The target is a DUF6950 family protein from Brevundimonas.

Target sequence: MMNSPCGVGSPIAAPSTSAVKPSGFGVPETRRLAISSLDCEARSLRQSEERVELDAFLERMACRAFDDGVADCGLVLADWVMTVRGCDDPAAHLRGQYRTLRGRVRLLRRLGEMEAVVTDCADRAGLQKTANPVRGDVGVIEKSGQLYGGICLGQRWALQGDGLVTWVPDRIICAWSV

Starting sequence of the 66-residue minibinder: VRIEEIDDDDDDDEDDLLLELTSPDGTRYRIVVIREDGRWTPVFVEPMSRADMYAVLLYVYRKLNQ

Folding the sequences together gives this model.
Amino acid sequence: MMNSPCGVGSPIAAPSTSAVKPSGFGVPETRRLAISSLDCEARSLRQSEERVELDAFLERMACRAFDDGVADCGLVLADWVMTVRGCDDPAAHLRGQYRTLRGRVRLLRRLGEMEAVVTDCADRAGLQKTANPVRGDVGVIEKSGQLYGGICLGQRWALQGDGLVTWVPDRIICAWSV
Amino acid sequence: VRIEEIDDDDDDDEDDLLLELTSPDGTRYRIVVIREDGRWTPVFVEPMSRADMYAVLLYVYRKLNQ
């Protein structure tokens, strides 16, 4: 069975609408400890939880057919961010706005292409950019001249195709810490 | 390499075209061709070989943009 991830080989320039999530991510809400100690403990717990959740998420991607406007390589990033962060859907404005390949291409062109669209969604979720993505982070990668949304696994990135597709990208365009 | 224009019943966008390329190994790729300023321009959405991409570019040049 052929696994073809979604993607559009165009630059993206659409502006972001908002990045409303406050900083303070990872700080427990009820009991204060030394900030550095508490931050280290919160980071460690989150990394462990993200590892387990990512494995389960990847299994779901592997069992899932590609479906424009429902389960594609861009929207799956939003699904993953919601799973980890418990935030409102950063791609709510995109769901249901296209159902076909031609519809996806038209929408991406209107919104400034893949990088701009994913950047806007990342801003809506309050994600911070990272130059050194790690397992579980999200981003836009380039493969064979085309741009795709993906989830970092390390050297390889996971993408939604007909099932799970993994690639070593030719280039990482932009990425955000999740 | 074979390239054909295909019609997707679920999409009535009169400006865009959908092409299907069948690679020599039988793998099928879809390419959206958009209309920009009086000419057709392919948008590649799947990773494909440079040879296959070149075949699409020649098809668009020769058959669509005459």

The site had two parts. A helical stretch of the target offered hydrophobic L101 and V105 among positively charged R102, R106 and R109, while nearby strands presented Q146, Y148 and W167. The starting binder met the arginines with acidic D11, D13, D16 and E36, laid V32, V43 and V45 against the hydrophobic patch, and reached the target's strands with F44 and P47.

All structures and effects on binding described here were computed, not measured. Each candidate was made from the best design so far, called the parent, and compared with it.

## Candidate 1: V45S

In the V45S variant, the binder's predicted hold on the target was weaker. V45, in a binder loop, had packed against target L101, whereas serine only grazed target L101, R104 and Y148. The pose shifted, bringing binder I34 onto target V105 but costing target R102 its backbone hydrogen bond with binder D16 and its packing with binder L18. A small polar side chain probably covered the leucine too poorly.

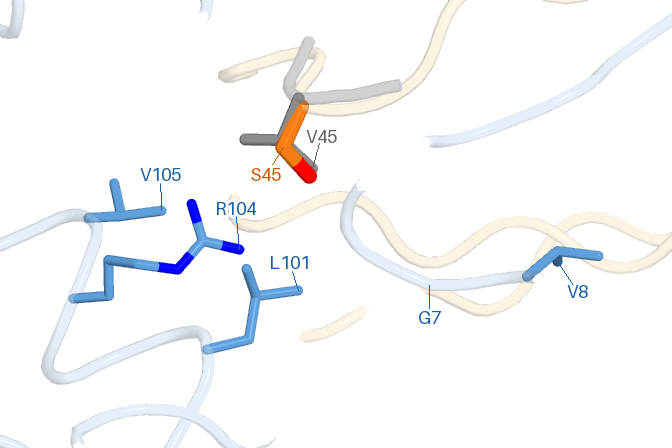
V45S is shown with the old side chain in gray, the new one in orange and target residues, including L101, R104 and V105, in blue. These views use one predicted model apiece and draw its polar contacts as dashes; some don't hold up in repeat predictions, and the text doesn't count them.

## Candidate 2: R30I

R30I was flagged for a possible loss of predicted affinity. R30, on the binder's third strand, had rested against target L101. Isoleucine might seem a natural partner for leucine, but the variant could not be placed reliably on the target. Arginine's long, flexible stem may have fitted where a shorter, branched side chain could not.

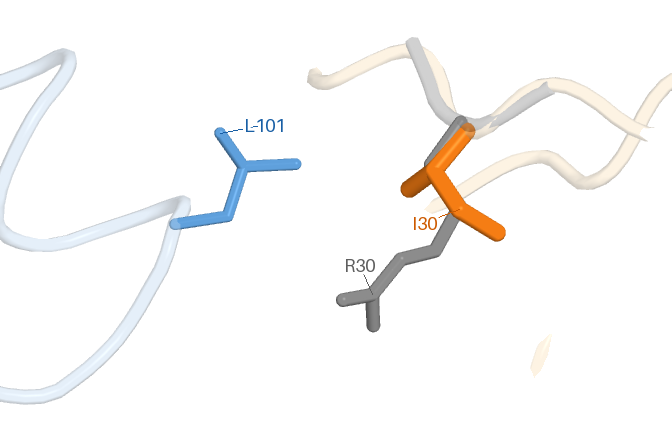
R30I is shown beside target L101.

## Candidate 3: T27Y/R28K/R30M/F44I

In a word, the prediction for T27Y/R28K/R30M/F44I was worse. On the binder's third strand, position 27 had no lasting contact before or after, K28 lost arginine's faint touch on target M2, and M30 only brushed target L101. In the binder loop, I44 replaced packing against target Q146 with a backbone hydrogen bond. The pose and its salt bridges also shifted. Thinner packing could explain the loss, but no single mutation can be blamed.

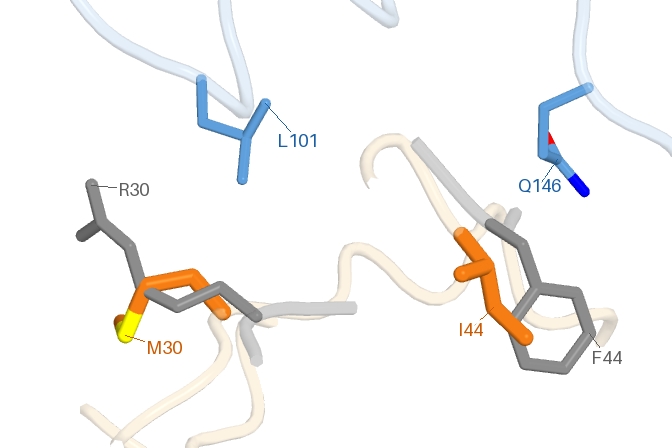
R30M and F44I are shown with target L101 and Q146.

## Candidate 4: V45R

With V45R, the modelled hold on the target was weaker. The loop valine that had packed against target L101 became long and charged, and no dependable pose emerged. Arginine was plausibly a poor match for a hydrophobic spot surrounded by the target's own positive charges.

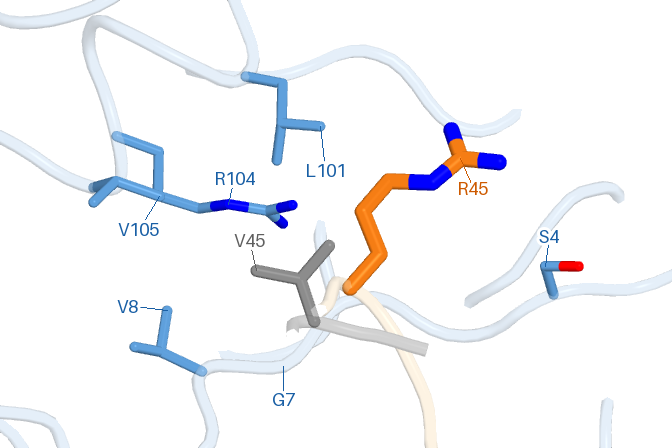
V45R is laid onto the parent's pose near target L101, R104 and V105.

## Candidate 5: V32K

The flag on V32K was a possible large drop in predicted affinity. V32, on the binder's third strand, had nestled against target L101, R102 and V105, and the lysine variant found no convincing pose. Valine suits both a strand and a hydrophobic contact, while lysine would probably have buried a positive charge beside target R102.

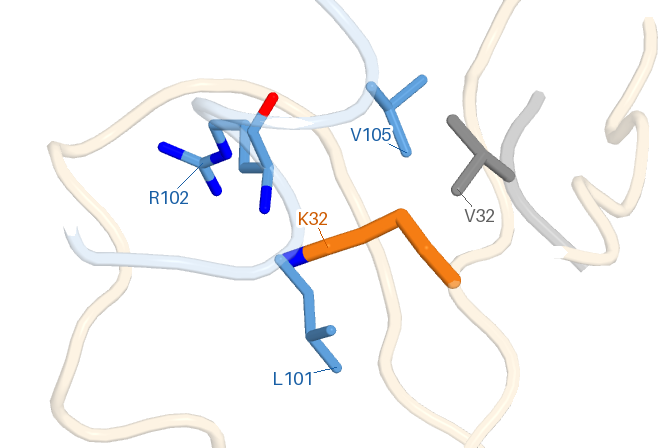
V32K is shown with target L101, R102 and V105.

## Candidate 6: D8H/V32N

The computed verdict on D8H/V32N was far worse. Binder loop residue D8 had only skimmed target R102, whereas V32 had packed against target L101, R102 and V105. The variant's placement was uncertain. Given V32K, putting polar asparagine on that patch was the likelier cause, although the mutations were not separated.

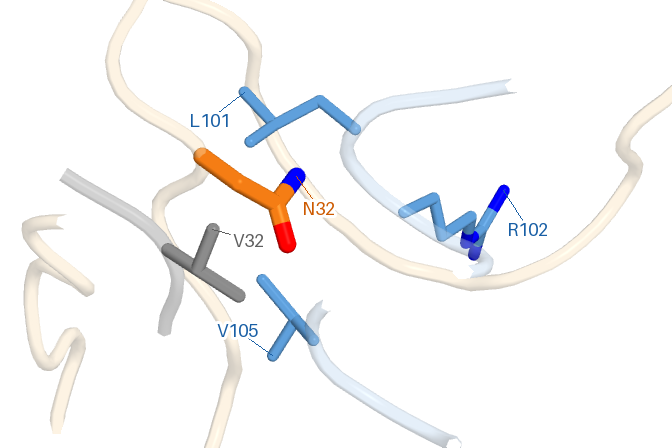
V32N is shown with target L101, R102 and V105.

## Candidate 7: D8L

In the D8L variant, the binder's hold was predicted to weaken. Although this loop aspartate had scarcely reached target R102, replacing it left no reliable pose. So light a contact does not explain the result, though charges attract at a distance, and the acid may have helped draw the loop toward the target's arginines.

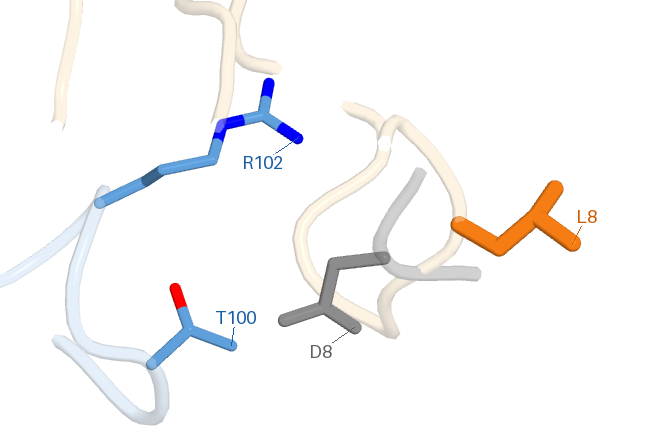
D8L is shown near target T100 and R102.

## Candidate 8: E46F/P47F

E46F/P47F drew a flag for possible loss of computed affinity. In this binder loop, E46 had lightly touched target S4, Q146 and Y148, and P47 had packed against target Y148 and W167. The variant had no well-defined placement. Proline sits well on aromatic rings and stiffens a loop, so the bulky phenylalanines may have spoiled both fit and shape.

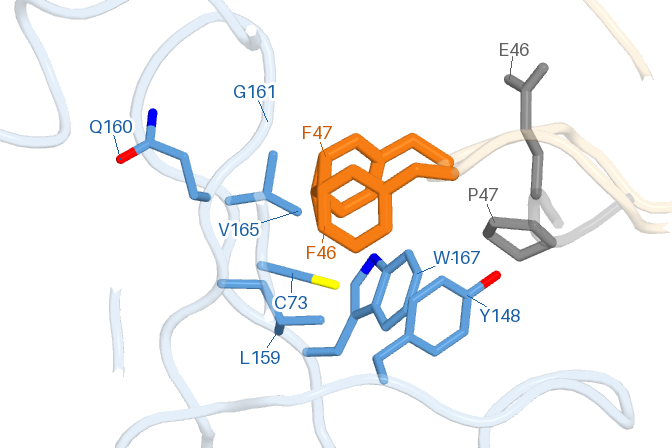
E46F/P47F is shown with target residues including Y148, V165 and W167.

## Candidate 9: D10T/L17W/V45Y/E46Y

Put briefly, D10T/L17W/V45Y/E46Y was predicted to be much worse. Binder loop residue D10 had grazed target T100, second-strand L17 had grazed target R102, and E46 had been similarly peripheral. Only V45 had packed firmly, against target L101. With no trustworthy pose, crowding by the new aromatic rings and loss of negative charge both remained possible causes.

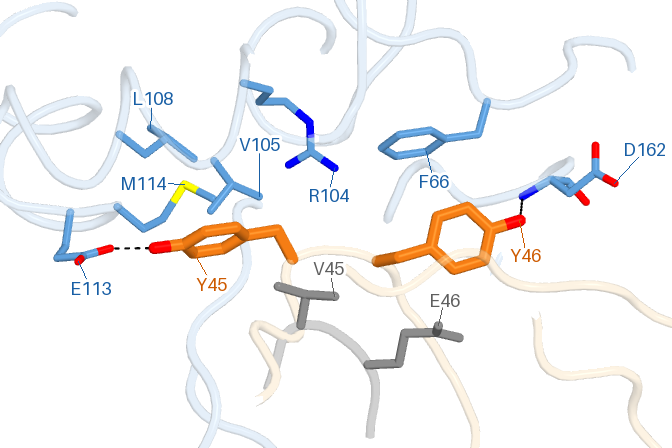
V45Y and E46Y are shown with target residues including R104, V105 and L108.

## Candidate 10: I34V

In the I34V variant, the binder's predicted hold was stronger. This third-strand position packed against target R109 both before and after losing a carbon. As the pose shifted, binder D10 and D16 gained salt bridges to target R106 and R102, respectively, and binder F44 took over from V45 against target L101. The smaller side chain may have let the acids settle closer to the arginines. This candidate became the parent.

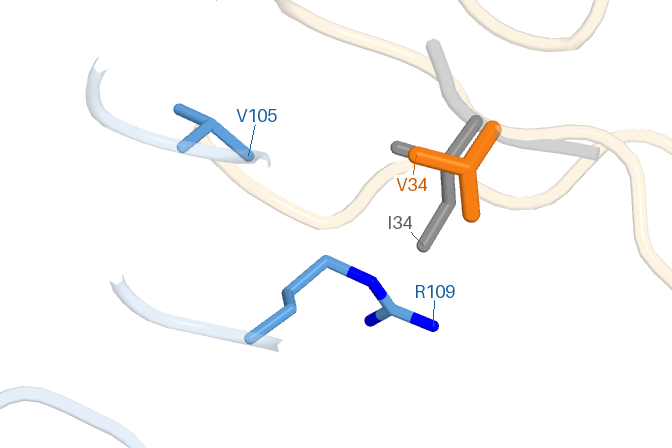
I34V is shown with target V105 and R109.

## Candidate 11: L18Y

L18Y was flagged for a possible large loss of modelled affinity. L18, on the binder's second strand, had lain against target R102, and the tyrosine variant could not be positioned with confidence. Tyrosine often pairs well with arginine, but with binder D16 and V32 also gathered there, the ring may have lacked room.

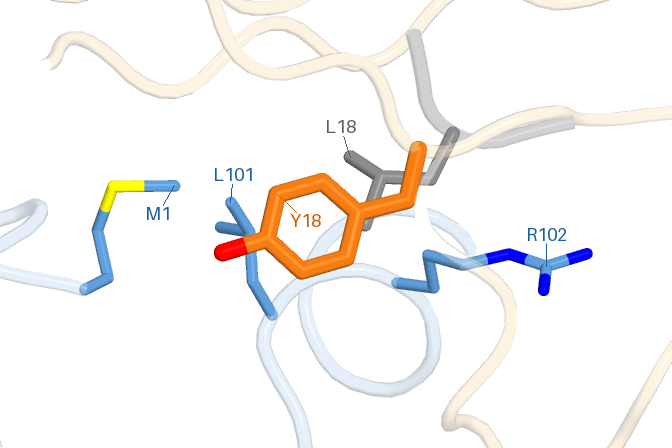
L18Y is shown with target M1, L101 and R102.

## Candidate 12: L17A/V45T/E46D/M53K

The one-word prediction for L17A/V45T/E46D/M53K was better. Binder V45 had only brushed target Q146 in the parent, but T45 packed against target L101 and made a backbone hydrogen bond with target Y148. In the binder's helix, K53 hydrogen-bonded to the backbone of target S144, where methionine had made no steady contact. Binder A17 and D46 touched the target only lightly. The pose shifted too, with binder D11 gaining contacts to target T100 and R102 as D8 and D10 gave some up.

Threonine keeps the branched shape of valine, which may explain why it packed where serine had not, but the gain belonged to the whole set. All four mutations were carried forward.

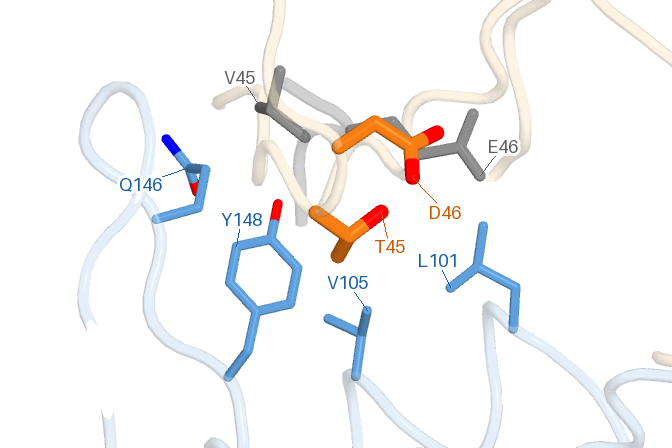
V45T and E46D are shown with target L101, V105, Q146 and Y148, with the old binder laid onto the new pose.

## Candidate 13: V32R

With V32R, the expected hold on the target was far weaker. Binder V32 had still been packed against target L101, R102 and V105, and arginine left no credible pose. As with lysine, a long cation probably suited neither the hydrophobic patch nor its positive rim.

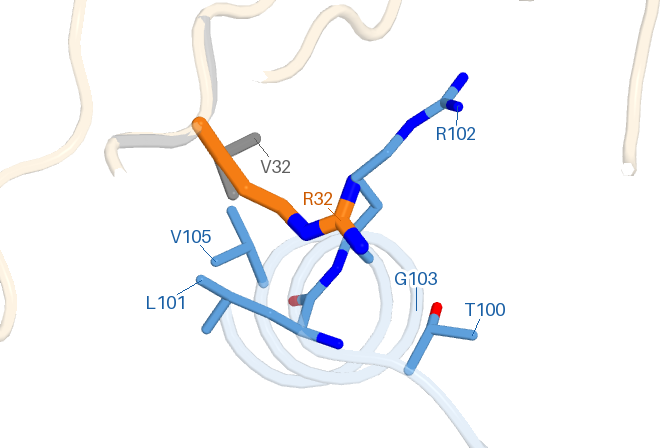
V32R is laid onto the parent's pose near target L101, R102 and V105.

## Candidate 14: D16I/L18D/T45L/P47F

The flag on D16I/L18D/T45L/P47F was a possible steep fall in predicted affinity. Binder D16 had formed salt bridges with target R102 and R106, and binder L18 had packed against R102. In the binder loop, T45 had engaged target L101 and Y148, and P47 had rested on target W167. No reliable pose remained, perhaps because both parts of the interface were disturbed at once.

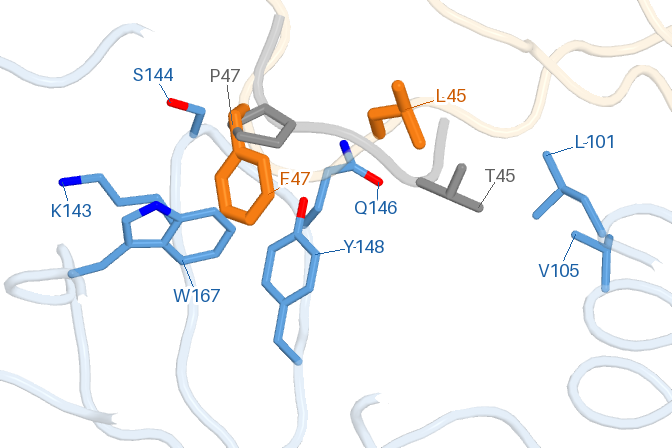
P47F and T45L are laid onto the parent's pose near target L101, Y148 and W167.

## Candidate 15: D8N/K53L

In short, D8N/K53L was computed to be far worse. Binder D8 had packed against target R102, which asparagine hardly reached. Leucine at binder position 53 could not supply lysine's hydrogen bond to the backbone of target S144, and made no lasting contact. Either loss could have mattered.

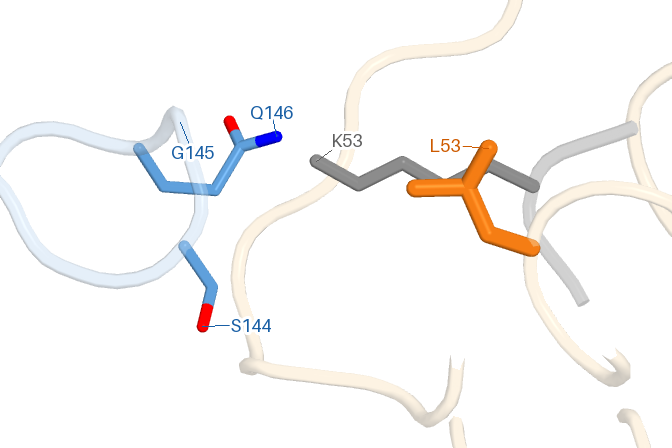
K53L is shown with target S144, G145 and Q146.

## Candidate 16: D46E/M48E

In the D46E/M48E variant, the predicted hold was much weaker. In the binder loop, position 46 lost its faint contact with target Q146 and Y148, while position 48 went from grazing target S144 to packing against it. The pose shifted, and binder D11 lost hydrogen bonds to target T100 and R102 as D8 and D10 moved in. That distant rearrangement may have outweighed the new local contact.

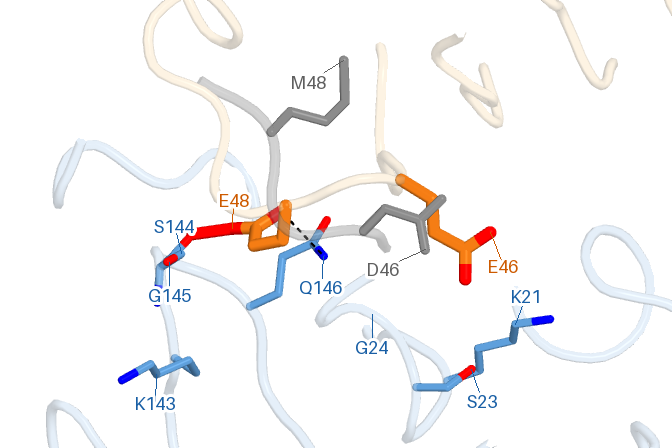
D46E/M48E is shown near target K143, S144 and Q146, with the old binder laid onto the new pose.

## Candidate 17: R30W

R30W was flagged for a possible decline in computed affinity. Binder R30 had only skimmed target L101 in this parent, and tryptophan packed against target M2 instead. In the shifted pose, binder D8 gained a salt bridge to target R102, but binder D11 lost its packing and backbone hydrogen bond there. Again, new packing seemed not to repay the displacement of D11.

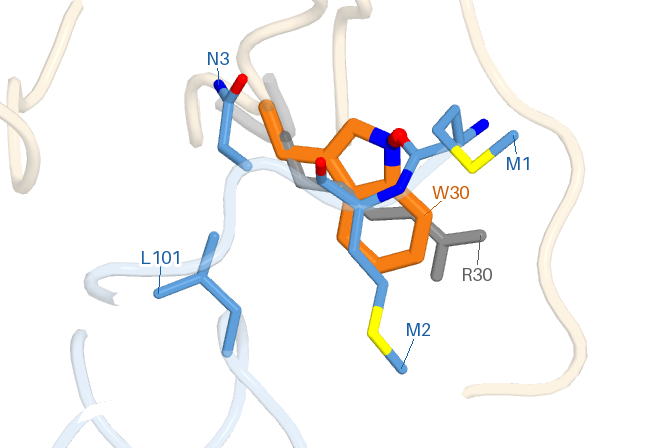
R30W is shown with target M1, M2, N3 and L101.

## Candidate 18: D13N/E36D

Summed up in a word, the prediction for D13N/E36D was better. Binder loop residue N13 kept aspartate's backbone hydrogen bond to target R102 and its packing against target R106, but gave up the salt bridge to R106. On the binder's third strand, the shorter D36 preserved the salt bridge to target R109. These contacts do not explain the gain. Both mutations were kept.

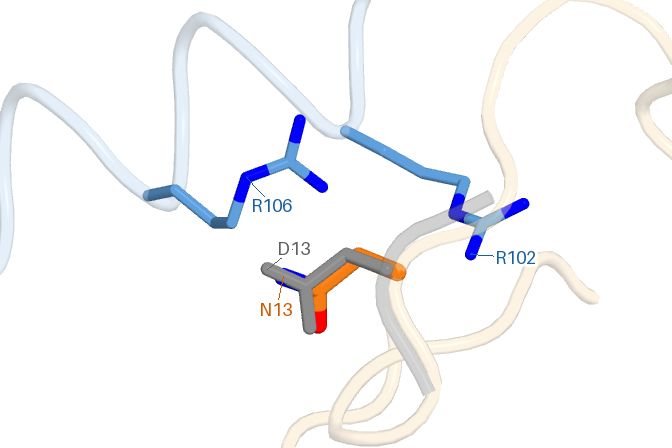
D13N is shown with target R102 and R106.

## The final design

Candidate 18 was the best overall, with predicted binding far better than that of the starting design and a confidently modelled interface. It carried D13N/L17A/I34V/E36D/V45T/E46D/M53K.

Final sequence: VRIEEIDDDDDDNEDDALLELTSPDGTRYRIVVVRDDGRWTPVFTDPMSRADKYAVLLYVYRKLNQ

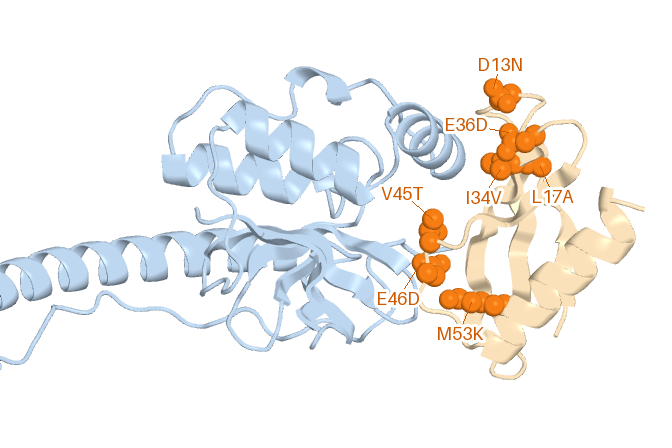
The final complex is shown with the target in pale blue, the binder in pale orange and side chains that differ from the start as orange spheres.

## What this target wants

The predictions favored compact side chains against the target's helical stretch: binder V32, V43 and T45 over target L101 and V105, binder L18 against target R102, and binder V34 against target R109. Around these they favored acids, with binder D11 and D16 pairing with target R102 and R106, binder D8 beside R102, and binder D36 pairing with target R109. Not every salt bridge was needed, since neutral asparagine served at binder position 13.

Across the rest of the site, the favored design used backbone hydrogen bonds from binder F44 and T45 to target Q146 and Y148, binder P47 against target W167, and the long hydrogen-bond donor K53 reaching target S144 and Q146. Support for these residues came only from combined mutations.

The predictions most clearly disfavored positive charge at binder position 32 and tyrosine at 18. They also went against serine or arginine at 45, leucine at 8, and isoleucine or tryptophan in place of R30. Every candidate that introduced an aromatic ring fared worse, so the modelled preference was for a close fit with well-placed polar groups over added bulk.